Q: The target is a 2Fe-2S iron-sulfur cluster-binding protein from Pseudonocardia, possibly just one domain of it: MERSRMAGRIRVLPSGVTFHVADDESVFAAATRQGVRWPSVCQGDCECGVCYMVVEDGADRLNPRSRQEADRLALGLKANEPRARLACRTHLHGDVTVTRRGVRAHG

The starting binder is a nanobody, numbered sequentially along its chain: EVQLVESGGGLVQAGGSLRLSCAASGFLSSNSMKTWYRQAPGKEREWVAAIRFNGGTVYADSVKGRFTISRDNSKNTVYLQMNSLKPEDTAVYYCNVINILSEDNAKRYWGQGTQVTVSS

Predicted starting complex, target first:
């Protein structure tokens, strides 16, 4: 079975949750599809900035940050964190590790 | 349980100015995010401007240089000063607050909106 074109696996600290992200979906969309709770109040539409994550490893395997994403990040909790991305706008081109408290699998 | 009430909308001629206010009741954390959105009939809601507690501001390209977001934290109020208004600024303007209590405890609140109409 083909896992996904240009896809990756994401590991989320501190929870340890790991899931696959297909090349045609964002990290947030992949989480939703697989029953992983990712904090958000805009349901993944990238307008709220709550779906942030801090990239610990694999930054070079991510799509480029758009200006809109950067603007949203500048207003959030991680405005002073240069490693921050929005899960709803981040796509993987390989495996990555991020930190985001509050991510958990439904049990 | 935050409630938001917008005011300051109205009818104004092109080139004119309006100042919108959004008063919040209830508790807002020091990290709350305050945003103005707008929605014209038949169009999707559009992000306009945002300010965080520590003063960082961001504007949509269509309003840069014409609109200014500001706040008065002692009154739990955010403002949008709109200058050089154009007919395309016509919309219902909504105040949005994301009250962030912790990294896994955030809730979004919307006001009811205030109509801005810019005549040519």
């Amino acid at each position: 079975m083909e896992r996904s074109r240009m896809a990756g696996r994401i590991r989320v600290l501190p929870s340890g949750v790991t899931f696959h992200v297909a090349d045609d979906e964002s990290v947030f969309a992949a989480a939703t599809r697989q029953g992983v709770r990712w904090p958000s109040v805009c349901q993944g539409d990238c307008e709220c900035g709550v779906c942030y994550m801090v990239v610990e490893d694999g930054a070079d395997r991510l799509n480029p940050r758009s200006r809109q994403e950067a603007d949203r990040l500048a207003l959030g909790l991680k405005a002073n964190e240069p490693r921050a991305r929005l899960a709803c706008r981040t796509h993987l081109h390989g495996d990555v590790t991020v930190t985001r408290r509050g991510v958990r699998a439904h049990g | 349980e935050v409630q938001l009430v917008e005011s300051g909308g109205g009818l104004v001629q092109a080139g004119g100015s309006l100042r919108l206010s959004c008063a919040a009741s209830g508790f807002l954390s020091s990290n709350s995010m305050k945003t103005w959105y707008r929605q014209a009939p038949g169009k999707e809601r559009e992000w306009v401007a945002a300010i965080r507690f520590n003063g960082g501001t961001v504007y949509a390209d269509s309003v840069k240089g014409r609109f200014t977001i500001s706040r008065d934290n002692s009154k739990n109020t955010v403002y949008l000063q709109m200058n050089s208004l154009k007919p395309e600024d016509t919309a219902v303007y909504y105040c949005n607050v994301i009250n962030i209590l912790s990294e896994d405890n955030a809730k979004r609140y919307w006001g009811q909106g205030t109509q801005v109409t810019v005549s040519s």

Where do they meet?

A: The nanobody's CDR1, CDR2 and nearby framework cover a target helix bearing D71, R72 and L75, plus the following loop residue L77. CDR3 reaches target V41, C48, V50, K78 and R100 to G102. All structures and outcomes here are computed rather than measured, with each effect coming from a comparison of predicted interfaces.

Q: Binder M33, in CDR1, rests against target L75. True or false: M33I strengthens binding.

A: True, predicted binding improves, and this becomes the running best. I33 still meets L75, and its branched, less flexible side chain probably fits the leucine more snugly.

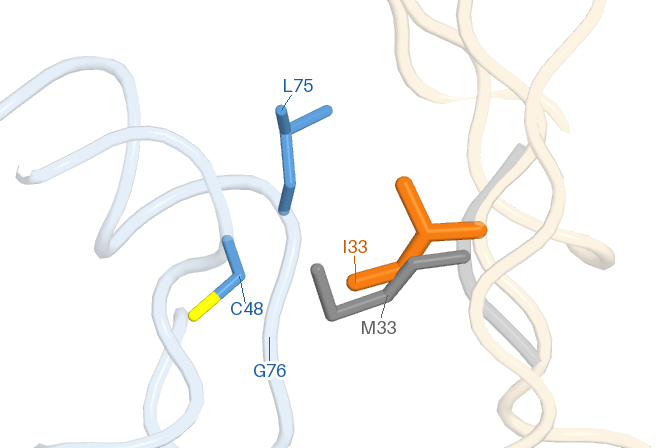
M33I beside target C48, L75 and G76, with the old side chain gray, the new one orange and target residues blue. The close-ups each come from a single predicted structure, whose polar contacts are dashed; the text goes by what most predictions agree on, which may be fewer bonds.

Q: Binder N31 in CDR1 touches target L77, and V58 in CDR2 touches D71 and L75. Give a verdict on N31L/V58N: tighter, looser or the same?

A: Far looser in the prediction, with no reliable binding arrangement. Losing valine's nonpolar contact may contribute, but the two swaps cannot be judged separately.

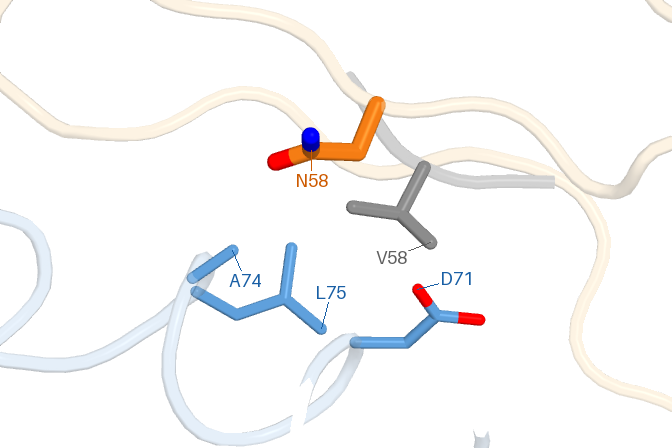
V58N near target D71, A74 and L75.

Q: Binder I33 lies against target L75. If I33S were made, would binding suffer?

A: Yes, predicted binding suffers badly, and the complex becomes uncertain. Small, polar serine presumably leaves bare a surface that methionine and isoleucine both cover.

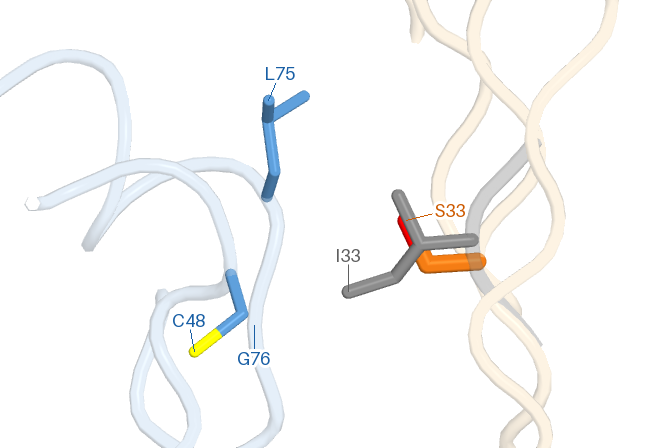
I33S with target C48, L75 and G76.

Q: Binder R52, in CDR2, also contacts target L75. True or false: R52Q strengthens binding.

A: False; predicted binding is essentially unchanged, so R52 stays. Glutamine keeps the L75 contact, suggesting that the positive charge is dispensable.

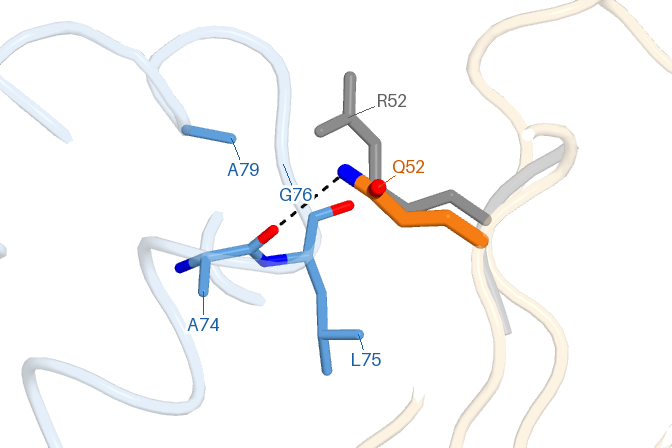
R52Q near target A74, L75, G76 and A79.

Q: Binder I100, in CDR3, leans on target L77. Is I100P tighter, looser or the same?

A: Much looser, by prediction, with no dependable placement on the target. Proline restricts the backbone and lacks isoleucine's reach, so it may both distort the loop and uncover L77.

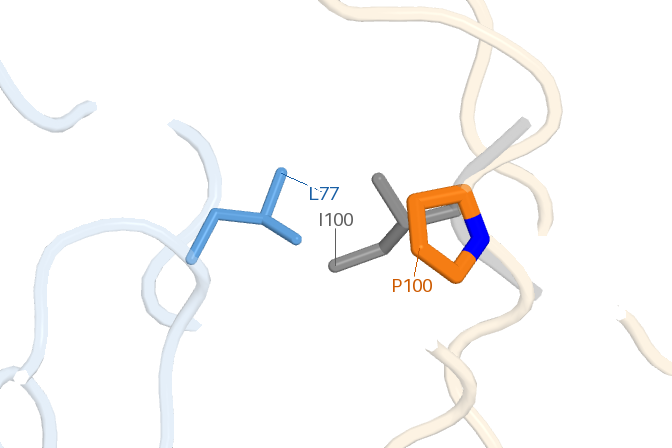
I100P beside target L77.

Q: In the running best, CDR3's D104 forms salt bridges with target R37 and R104 and touches G102. Would binding suffer with D104E?

A: No, it is predicted to improve, and the swap joins M33I in the running best. E104 keeps the G102 contact but loses both salt bridges, so the contacts do not explain the gain.

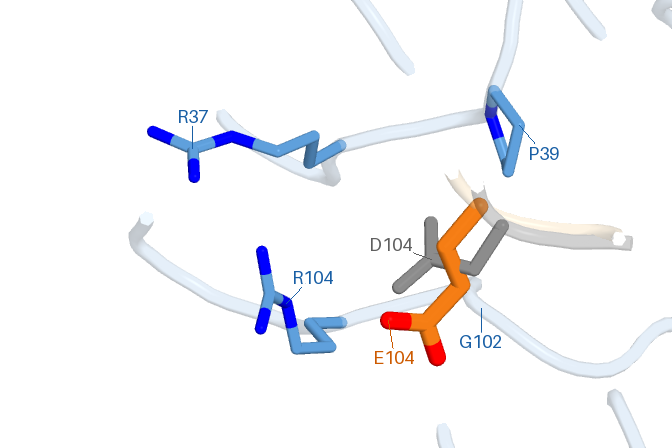
D104E among target R37, P39, G102 and R104.

Q: Binder K107, in CDR3, only grazes target V41. True or false: K107M strengthens binding.

A: False; computed binding stays about level, and K107 remains. Methionine also just brushes V41, so this side chain probably contributes little.

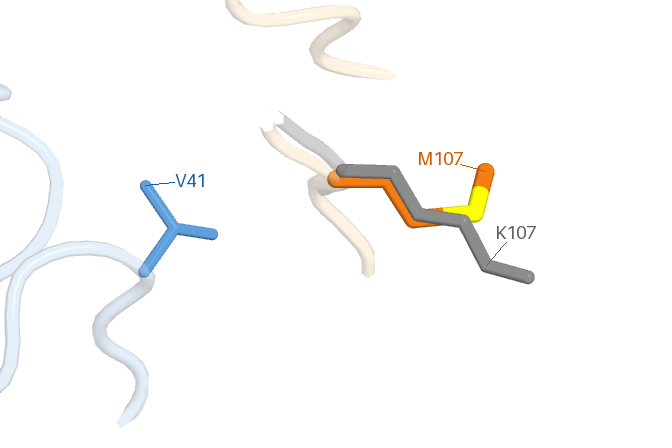
K107M near target V41.

Q: CDR3's E103 hydrogen-bonds to target Y52, makes a backbone hydrogen bond with R100, and both presses against R101 and forms a salt bridge with it. What is the verdict on E103N?

A: Far looser in the model. N103 keeps both hydrogen bonds but loses the packing and salt bridge with R101. Glutamate's charge, length or both seem to matter beside these basic residues.

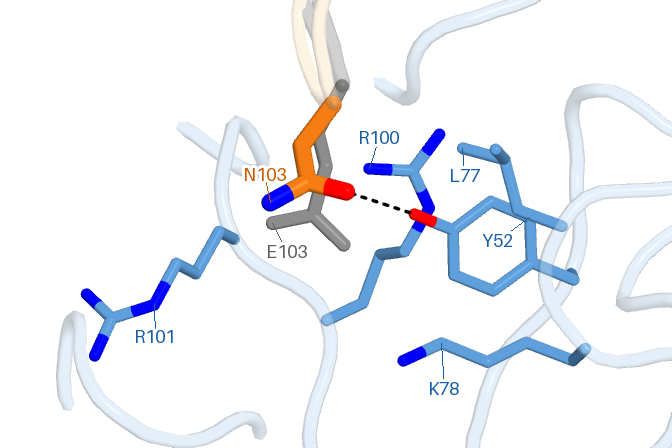
E103N among target Y52, L77, K78, R100 and R101.

Q: Binder V58 sits against target D71 and L75. Would V58H make binding suffer?

A: Yes, predicted binding weakens. H58 touches L75 but no longer D71. A flat, polar ring may suit this helix surface less well than compact valine.

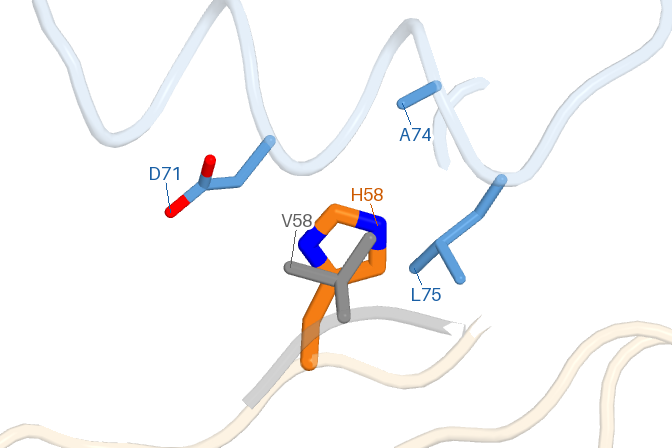
V58H beside target D71, A74 and L75.

Q: Binder A50, in CDR2, touches target L75. True or false: A50L strengthens binding.

A: False; predicted binding gets far weaker, with no convincing complex. Alanine already reaches L75, so there is probably no room for three more carbons.

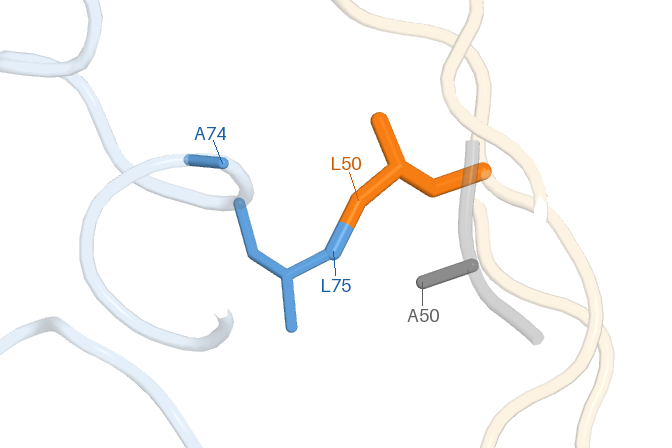
A50L next to target A74 and L75.

Q: Back at binder V58, against target D71 and L75, is V58S tighter, looser or the same?

A: Looser, as modelled. Like histidine, serine keeps L75 and loses D71. A larger and a smaller polar residue both fall short, which suggests that valine's shape and nonpolar surface count.

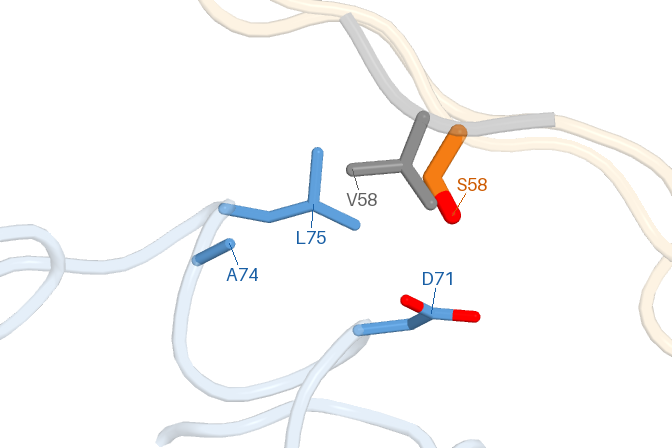
V58S beside target D71, A74 and L75.

Q: Binder I98, in CDR3, nestles against target V41 and C48. If I98L were made, would binding suffer?

A: Yes, severely, in a prediction that yields no trustworthy binding position. Leucine is the same size but branches farther from the backbone, so shape is the likely problem.

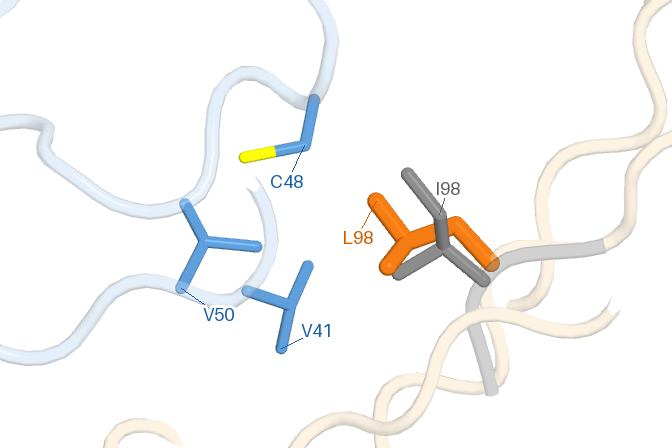
I98L with target V41, C48 and V50.

Q: In the running best, binder R52 touches target L75 and hydrogen-bonds to its backbone, while E103 engages Y52, R100 and R101. True or false: R52L/E103V strengthens binding.

A: False; it is predicted to be far weaker, and the model cannot place the binder with confidence. Neither new side chain can hydrogen-bond. Losing E103 could be enough, given E103N, so the effect of R52L is unknown.

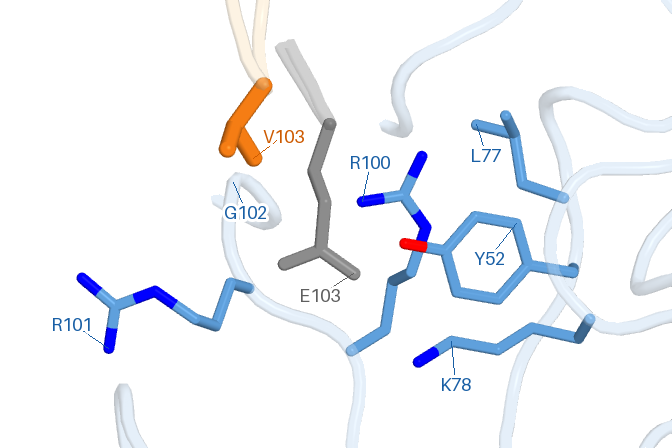
E103V among target Y52, L77, K78, R100, R101 and G102.

Q: Binder E103 has those same partners, and CDR3's R108 touches target V41 and forms a salt bridge with E47. Your verdict on E103L/R108K?

A: Much looser by computation, with no settled arrangement. Leucine cannot pair with target R101, which is a plausible cause. Lysine preserves the charge at 108, but its own effect is not isolated.

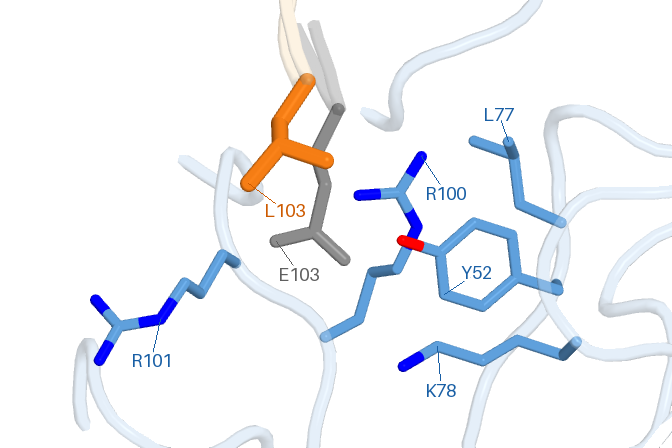
E103L among target Y52, L77, K78, R100 and R101.

Q: Binder R52 contacts target L75 and bonds to its backbone, while G56, also in CDR2, scarcely reaches L75. Would binding suffer with R52N/G56V?

A: No, predicted binding improves, and both swaps enter the running best. N52 retains the contact and hydrogen bond, and V56 lightly brushes A74 and L75. Elsewhere, binder R45 gains a salt bridge with target D45, and binder E104 now meets target R101. The binder may be seated slightly differently, but neither swap can take the credit alone.

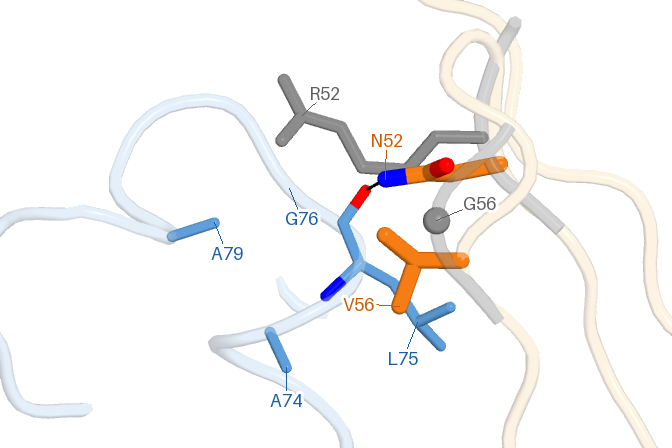
R52N and G56V near target A74, L75, G76 and A79.

Q: Binder N52 now holds that contact and hydrogen bond with target L75. True or false: N52M strengthens binding.

A: False; predicted binding drops sharply, and the complex is no longer well defined. Arginine, glutamine and asparagine can all donate side-chain hydrogen bonds and methionine cannot, so this position appears to want a polar group.

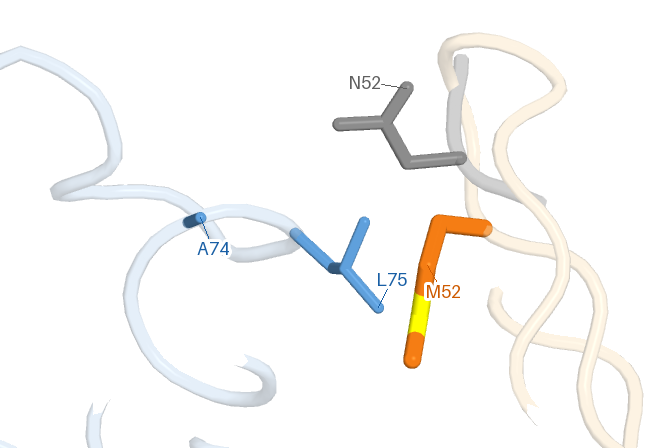
N52M beside target A74 and L75.

Q: Binder I98 still rests on target V41 and C48. Is I98M tighter, looser or the same?

A: Looser in the prediction, so I98 stays. M98 keeps both contacts and adds V50, but the salt bridge between binder R45 and target D45 disappears. Flexible methionine may adapt better than leucine, yet neither seems to reproduce isoleucine's fit.

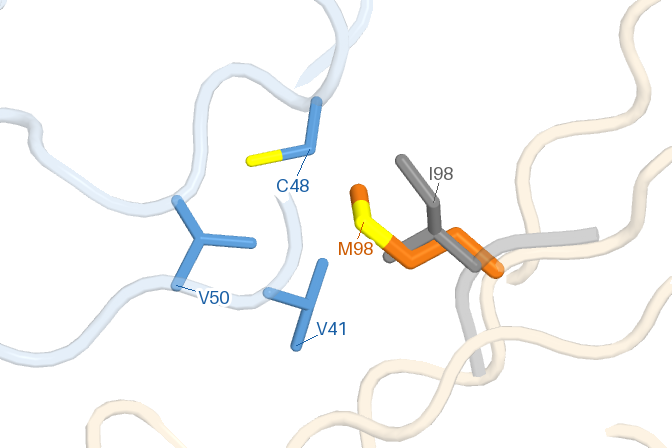
I98M with target V41, C48 and V50.

Q: Which design is best overall?

A: The one carrying M33I/R52N/G56V/D104E. It is predicted to bind far better than the start, though confidence in its interface is only moderate.

Its sequence is: EVQLVESGGGLVQAGGSLRLSCAASGFLSSNSIKTWYRQAPGKEREWVAAINFNGVTVYADSVKGRFTISRDNSKNTVYLQMNSLKPEDTAVYYCNVINILSEENAKRYWGQGTQVTVSS

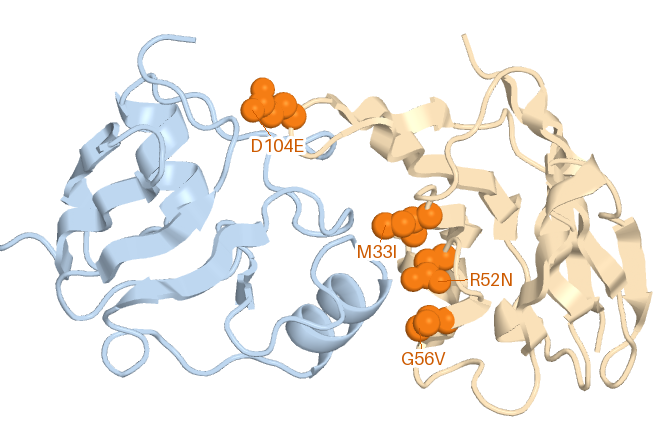
The final complex, with the target pale blue, the binder pale orange and side chains that differ from the start as orange spheres.

Q: What does this target want from a binder?

A: The predictions favor a close fit around target L75: isoleucine at binder 33, small alanine at 50, valine at 58, and a hydrogen-bond donor at 52, best as asparagine paired with V56. In CDR3, they favor I98 against target V41 and C48, I100 against L77, and glutamates at 103 and 104 near the basic stretch around R101. Binder R45 and R108 pair with acidic target residues in the final model, though neither is tested alone, while 107 tolerates methionine.

The predictions argue against serine at 33, bulk at 50, methionine at 52, polar residues at 58, proline at 100 and replacing E103. Even similar nonpolar side chains fall short at 98, where exact shape appears to matter more than extra contacts.